Reshaping an antibody's grip on a YlxR family protein

The starting design was an antibody Fv set against a bacterial YlxR family protein. Every structure and contact described here was computed, and each mutation's effect was judged from a model's rating of the interface, not from experiment.

Target: MAKARRTPVRTCVACRQEAGKGELIRLVRTRDGAVTLDRTGRASGRGAYVHADGACLEVARKKRSIERALRAGMPPELWSEIGA

Starting design: VH: EVQLVESGGGLVQPGGSLRLSCAASGFTSGYDFFHWVRQAPGKGLEWVARIWTSKGGTRYADSVKGRFTISADTSKNTAYLQMNSLRAEDTAVYYCSRADLLKNNILDVWGQGTLVTVSS VL: DIQMTQSPSSLSASVGDRVTITCRASQDISHYLAWYQQKPGKAPKLLIYSATTLQSGVPSRFSGSRSGTDFTLTISSLQPEDFATYYCQQRYSRPWTFGQGTKVEIK

Predicted complex (target, then binder):
Amino acid sequence: MAKARRTPVRTCVACRQEAGKGELIRLVRTRDGAVTLDRTGRASGRGAYVHADGACLEVARKKRSIERALRAGMPPELWSEIGA
Amino acid sequence: EVQLVESGGGLVQPGGSLRLSCAASGFTSGYDFFHWVRQAPGKGLEWVARIWTSKGGTRYADSVKGRFTISADTSKNTAYLQMNSLRAEDTAVYYCSRADLLKNNILDVWGQGTLVTVSS
Amino acid sequence: DIQMTQSPSSLSASVGDRVTITCRASQDISHYLAWYQQKPGKAPKLLIYSATTLQSGVPSRFSGSRSGTDFTLTISSLQPEDFATYYCQQRYSRPWTFGQGTKVEIK
Repeated sequence: MAKARRTPVRTCVACRQEAGKGELIRLVRTRDGAVTLDRTGRASGRGAYVHADGACLEVARKKRSIERALRAGMPPELWSEIGA
Repeated sequence: EVQLVESGGGLVQPGGSLRLSCAASGFTSGYDFFHWVRQAPGKGLEWVARIWTSKGGTRYADSVKGRFTISADTSKNTAYLQMNSLRAEDTAVYYCSRADLLKNNILDVWGQGTLVTVSS
Repeated sequence: DIQMTQSPSSLSASVGDRVTITCRASQDISHYLAWYQQKPGKAPKLLIYSATTLQSGVPSRFSGSRSGTDFTLTISSLQPEDFATYYCQQRYSRPWTFGQGTKVEIK
């Protein structure tokens, strides 16, 4: 029997296309207003999703897509760590 | 201290199947990826597939789509490459590699490779 | 697909020489470019990522630069252990393609 994997669908804030969550980075705003990476996908709070490739990361940085979605600033070190 | 060890390579006839394994130690992030990259004898590197270990999302090169399936068992820290309908051009050393999204998705850890030979 | 074209395909140089390898992308990939070194019989090793950032543990004689869609790996003073094949790879758009490689031989 072929294994079927089901991943909930989310929209990338950069390209505005739907993708499975297994293809997207999740960033969340903490209650202190900081943006952090949600490594488990289970962190509480508003999330923003972006494709894990340079094209979408570049658009998100240029257009401030994560900041608009979360109404919070991206820490400079987080951009640096993900190579944007 | 991530280490990757590939196994399962061998000689197989065209049209046959083979399953490769990549055993890992030290994966700790929800943004870790296993990749398979192959290198035909005397040729360059060709990316084959990747899986996002914690979320299960997969991607394939067009040259293998529909024939190869990447999977992972996170309880064993192991990724697999099921290769079906093998062709002579699939002959290569197959490397398993790890990428961390937070390190620019670079392939910073590689296994030693396992040789797959597809020949009559 | 984004094609990555390396030049030269091979070169010979003496210990101490400055060596330059070029990788050209078929479209803009911003800075999403990595360089790898592969010695015979060994797996590739990451040298540089994000076009210019040196990987930890890599000697400072290696450097990377970018001008538009042209990327350069430079070895400022070639050492005997630098005999290898060098590959670039773009991580901008799937599929994440490699250049065809540049073989560096030491005279």

Residues are numbered sequentially along each chain, not by an antibody scheme. The heavy chain lay across the target's G22–I25 and L37–R39 stretches and reached G83. The light chain covered D53–A55, E58 and A84, with light-chain R94 forming a salt bridge to D53. Each variant was compared with its parent sequence, the best design up to that point.

The first variant paired heavy-chain G56D with light-chain Y92T. G56 had no steady contact, while Y92 rested on the target's G54 and A55 and hydrogen-bonded to them backbone to backbone. Predicted affinity fell sharply. No reliable pose emerged; threonine may have been too small to cover that patch, though G56D could also have been responsible.

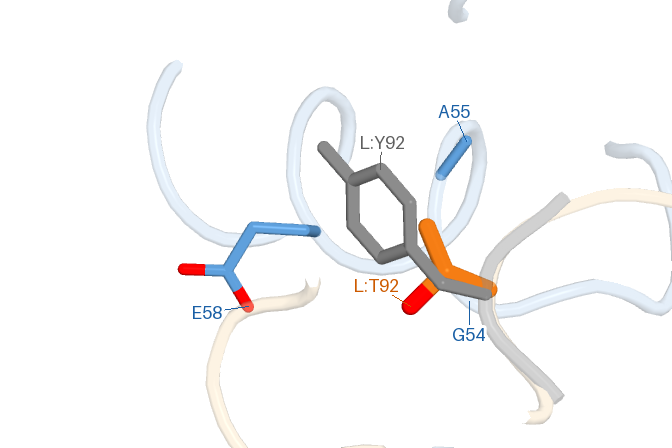
Light-chain Y92T by target G54, A55 and E58, with the old side chain gray, the new one orange and target residues blue. Here and below, any dashes link polar atoms that lie close in one sampled model; the text counts only contacts that most of the models share.

Heavy-chain S29L+N104D changed a serine that grazed the target's R39 and an asparagine lying against G83. The pair was predicted to be harmful. L29 made no steady contact and D104 stayed on G83. A few contacts appeared elsewhere, but an added negative charge near the target's E81 may have been unwelcome.

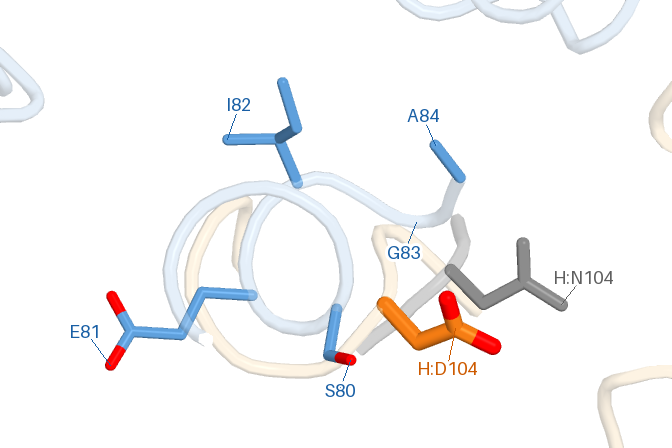
Heavy-chain N104D beside target S80–A84.

In heavy-chain G30A+L102S, the glycine had brushed the target's R39 and the leucine had leaned on L37. This variant came out ahead in the prediction and became the parent sequence. A30 still only brushed R39, whereas S102 hydrogen-bonded to it and touched E81. Heavy-chain N104 gained bonds to the S80 and E81 backbone. A small polar residue plausibly suited these charged neighbors better than leucine.

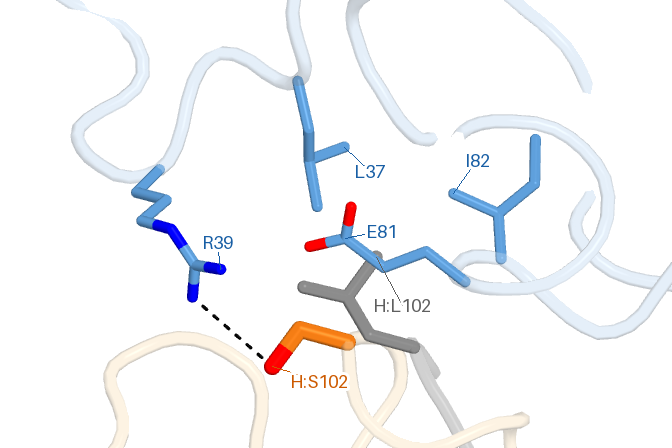
Heavy-chain L102S among target L37, R39, E81 and I82.

Heavy-chain S102F with light-chain Y92H replaced that serine and the tyrosine over the target's G54 and A55. The predicted effect was strongly negative. H92 kept the tyrosine's contacts. F102 lay against L37 and R39 but could not hydrogen-bond through its side chain, and heavy-chain N104 lost its bonds to S80 and E81, suggesting that bulk had displaced the loop.

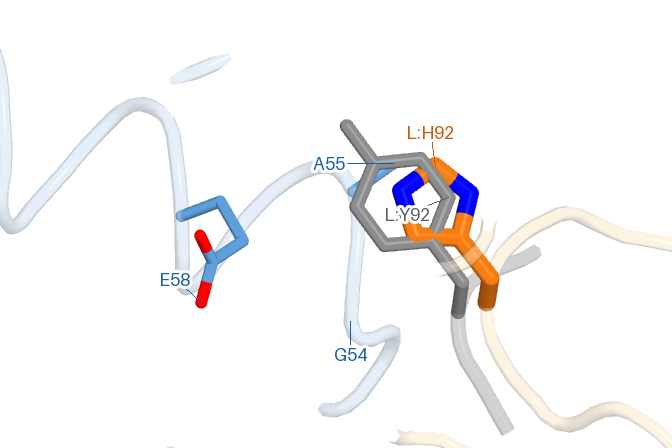
Light-chain Y92H beside target G54, A55 and E58.

Next came heavy-chain R50N+L101N with light-chain Y32E. R50 had skimmed the target's E23, L101 had sat on I25, and Y32 had covered G54, L57, E58 and A84 while hydrogen-bonding to E58. The variant fell far behind in the prediction. The model could not place it with confidence. Glutamate facing E58 should be repelled, and asparagine is a poor partner for I25, so either may have mattered.

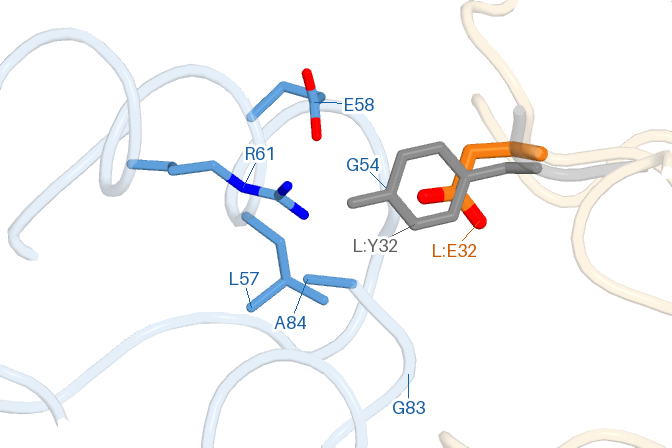
Light-chain Y32E laid onto the parent's pose, near target G54, L57, E58 and A84.

Heavy-chain K55S was combined with light-chain H31Y. The lysine had touched the target's G22 and bonded to the T40 backbone; the histidine had touched and bonded to A84. Predicted affinity dropped steeply. S55 scarcely reached G22, Y31 had no steady contact, and heavy-chain N104 again lost its bonds. Giving up hydrogen bonds in both chains was the likely cost.

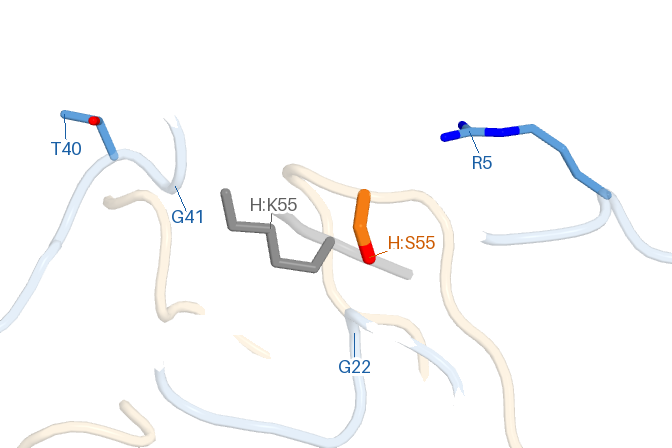
Heavy-chain K55S near target G22, T40 and G41.

Heavy-chain K55G with light-chain Y92H revisited the residues over the target's G22 and T40 and over G54 and A55. The pair was predicted to be deleterious. H92 again preserved its contacts, while G55 made no lasting ones, hinting that heavy-chain position 55 needed reach.

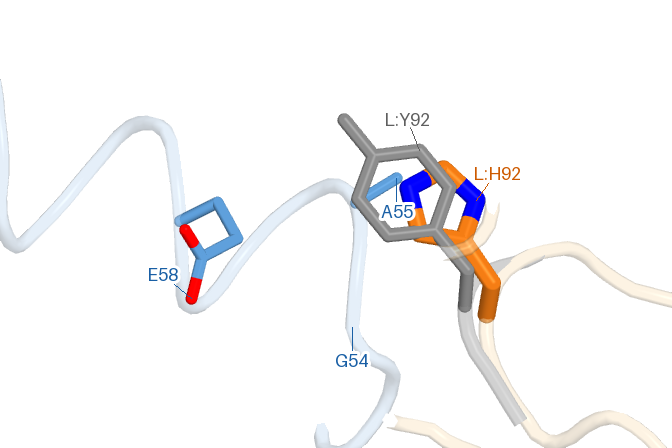
Light-chain Y92H with target G54, A55 and E58.

Light-chain S30A+Y92R+R94K altered the contacts with the target's E58, G54–A55 and D53, respectively. The predicted effect was severely negative, and no dependable pose was found. Lysine kept the charge at 94 but lacked arginine's forked hydrogen-bonding group, and position 92 lost its ring. Their shares of the loss could not be separated.

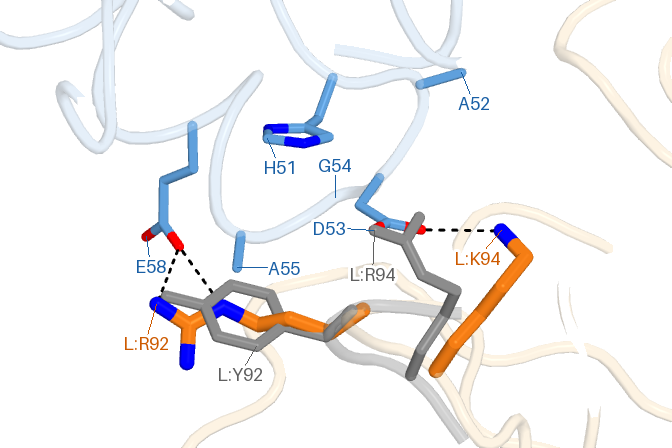
Light-chain Y92R+R94K along target H51–A55 and E58.

Heavy-chain R50Y came with light-chain S30R+Y92L. R50 had lightly touched the target's E23, S30 had met E58, and Y92 had covered G54 and A55. The prediction put this variant far behind, without a settled pose. Branched leucine may have been a poor substitute for a flat ring, though either companion mutation could have interfered.

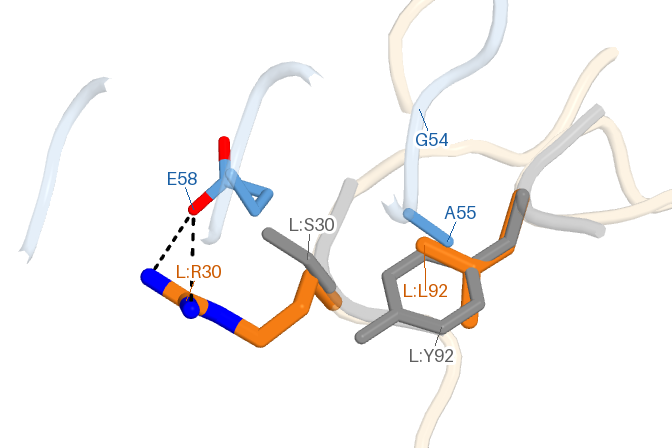
Light-chain S30R+Y92L near target G54, A55 and E58.

Heavy-chain Y31F+K55R was joined by light-chain Y92F. Y31 had lain along the target's L37–R39 and bonded to the D38 backbone, K55 had reached G22 and T40, and Y92 had capped G54 and A55. Predicted affinity rose, and all three were carried forward. F31 lost steady contact, while F92 kept its contacts without a hydroxyl. R55 lay on G22 and T40 and bonded to the K21 and L24 backbone, as arginine's several hydrogen-bond donors allow. Heavy-chain D32 gained a salt bridge to R39, and heavy-chain S54 bonded to R39's backbone. This richer polar network probably outweighed the lost tyrosine contacts.

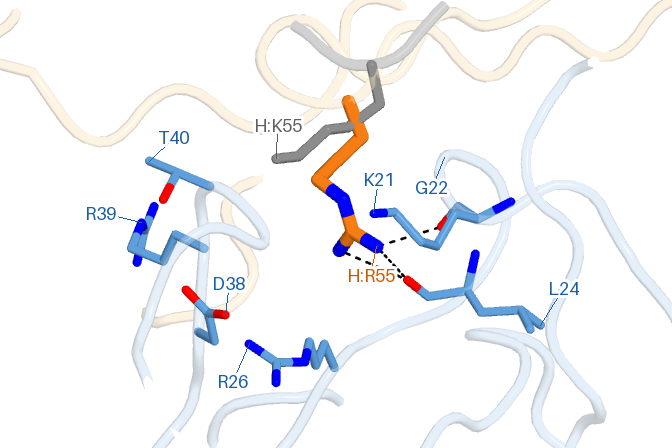
Heavy-chain K55R among target K21, G22, L24 and T40.

Heavy-chain A30P+N104G replaced an alanine at the fringe of the target's R39 and the asparagine bonded to S80 and E81. The pair was predicted to be beneficial and entered the parent sequence. Neither new residue made much contact, and heavy-chain D100 and S102 lost their bonds to R39. However, heavy-chain L101 and S102 formed backbone bonds with G83 and E81, respectively. Glycine's flexibility may have let the loop settle along the target's tail.

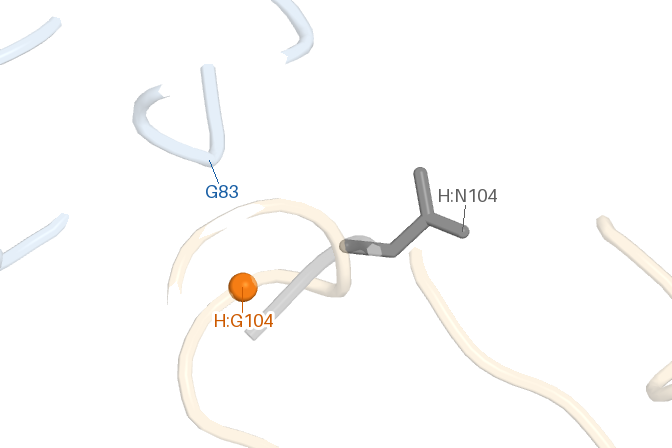
Heavy-chain N104G near target G83, with the old binder laid onto the new pose.

Heavy-chain D32S with light-chain Y32L removed the aspartate paired with the target's R39 and the tyrosine spanning G54, E58 and A84. Predicted affinity plunged, and the pose became uncertain. Serine could not supply the charge, nor leucine the hydrogen bond to E58, so both losses were plausible causes.

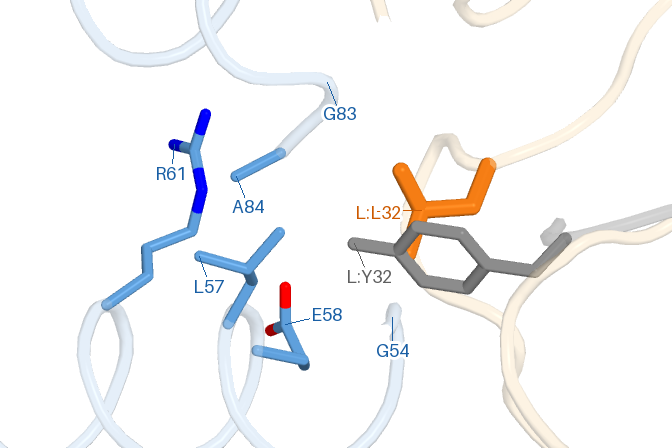
Light-chain Y32L near target G54, L57, E58 and A84.

In heavy-chain W52F+S54G+L101Y, the tryptophan had covered the target's E23–I25, and the serine had bonded to R39 and touched T40. The leucine had nestled against I25, L37 and I82, with a backbone bond to G83. The set was predicted to be very harmful. F52 and G54 kept only glancing contacts. Y101 met the same hydrophobic trio, but backbone bonds to G83 and E81 disappeared, perhaps because its ring crowded the loop.

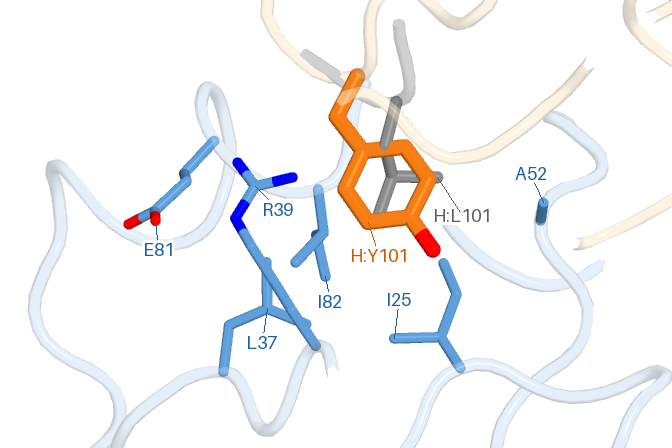
Heavy-chain L101Y among target I25, L37 and I82.

Heavy-chain F34I+W52Y+D100N changed the tryptophan on the target's E23–I25 and two residues without steady contacts. The predicted effect was positive, making this the parent sequence. Y52 stayed on I25 and bonded to the R39 backbone, presumably through the hydroxyl that phenylalanine had lacked. I34 remained out of contact, and N100 grazed E81, where shedding a negative charge may have helped. Backbone bonds shifted to link heavy-chain L101 with I82 and G104 with E81, and heavy-chain N105 bonded to A52.

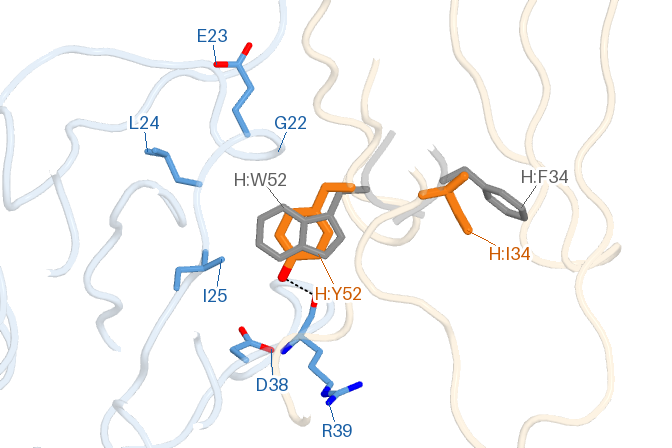
Heavy-chain F34I+W52Y with target G22–I25, D38 and R39.

Heavy-chain F33L+Y52D replaced a phenylalanine barely reaching the target's I25 and A52, and the tyrosine bridging I25 and R39. The variant came out far behind in the prediction. D52 touched only G22, L33 grazed it, and heavy-chain D32 and S54 lost hold of R39. Aspartate was probably too short and polar to replace the ring.

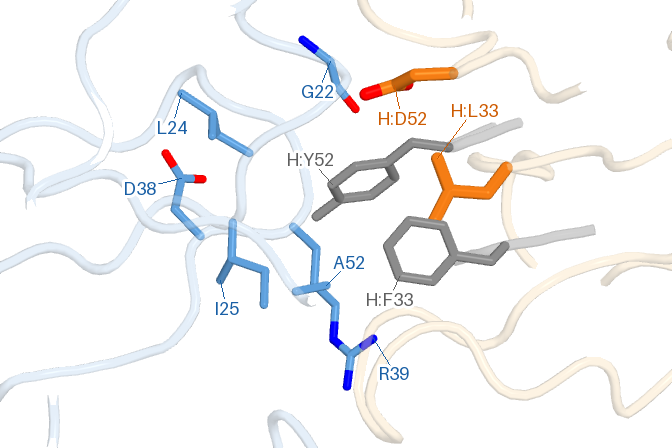
Heavy-chain F33L+Y52D near target G22, I25, R39 and A52.

Heavy-chain D32Y+R55N+G57L altered the salt bridge to the target's R39, the arginine bonded to K21 and L24, and a glycine sharing a backbone bond with G22. Predicted affinity fell heavily. The pose shifted: Y32 had no steady contact, N55 moved to T7, and L57 met G20 and E23. Heavy-chain Y52 and S54 also let go of R39, suggesting that these contacts supported one another.

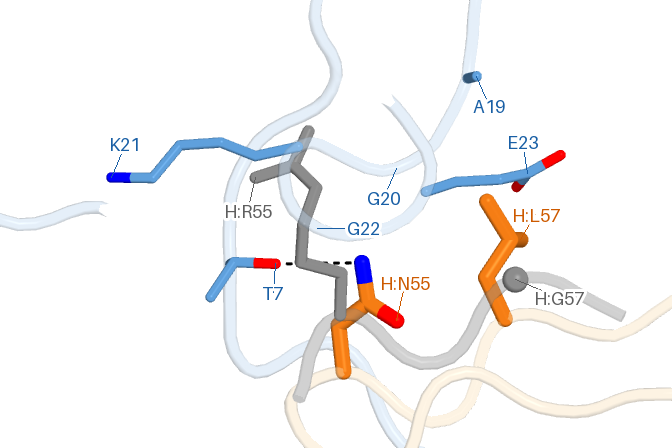
Heavy-chain R55N+G57L near target T7 and A19–E23, with the old binder laid onto the new pose.

Heavy-chain G57R+G104P came with light-chain R94Y. The glycines had made backbone bonds to the target's G22 and E81, respectively, and the arginine had touched H51 and paired with D53. The set was predicted to be highly deleterious, yielding no trustworthy pose. Proline cannot donate a backbone hydrogen bond, tyrosine cannot form a salt bridge, and arginine may have crowded G22; any could have contributed.

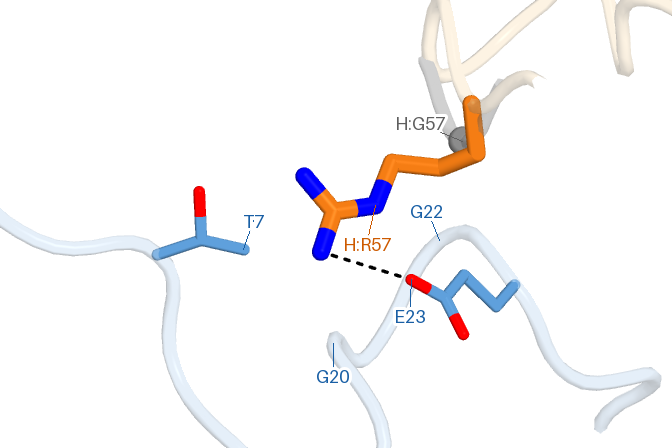
Heavy-chain G57R near target T7, G20, G22 and E23.

The best design carried heavy-chain G30P+Y31F+F34I+W52Y+K55R+D100N+L102S+N104G and light-chain Y92F. It came out far ahead of the start in the prediction, with a confidently modelled interface.

Final design: VH: EVQLVESGGGLVQPGGSLRLSCAASGFTSPFDFIHWVRQAPGKGLEWVARIYTSRGGTRYADSVKGRFTISADTSKNTAYLQMNSLRAEDTAVYYCSRANLSKGNILDVWGQGTLVTVSS VL: DIQMTQSPSSLSASVGDRVTITCRASQDISHYLAWYQQKPGKAPKLLIYSATTLQSGVPSRFSGSRSGTDFTLTISSLQPEDFATYYCQQRFSRPWTFGQGTKVEIK

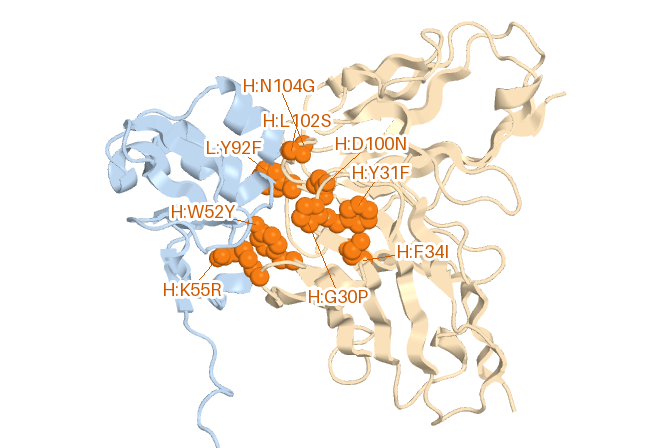
The final complex, with the target pale blue, the binder pale orange and side chains differing from the start as orange spheres.

Because mutations always came in groups, the preferences at single positions remain inferences. On the heavy chain, the predictions favored surrounding the target's R39 with an acidic D32 and hydrogen-bonding Y52, S54 and S102. They favored a long R55 reaching the K21 and L24 backbone, a leucine at 101 against I25, L37 and I82, and glycines at 57 and 104 for backbone bonds to G22 and E81. Opposite charges matched well in the models, with heavy-chain R59 on E23 and light-chain R94 on D53. The light chain also did best with Y32 at E58 and a phenylalanine at 92 over G54 and A55.

The predictions argued against shortening heavy-chain 55, adding bulk at heavy-chain 57, 101 or 102, removing the rings at heavy-chain 52 or light-chain 32 and 92, breaking the salt bridges to R39 and D53, and placing acidic side chains near the target's E58 or E81.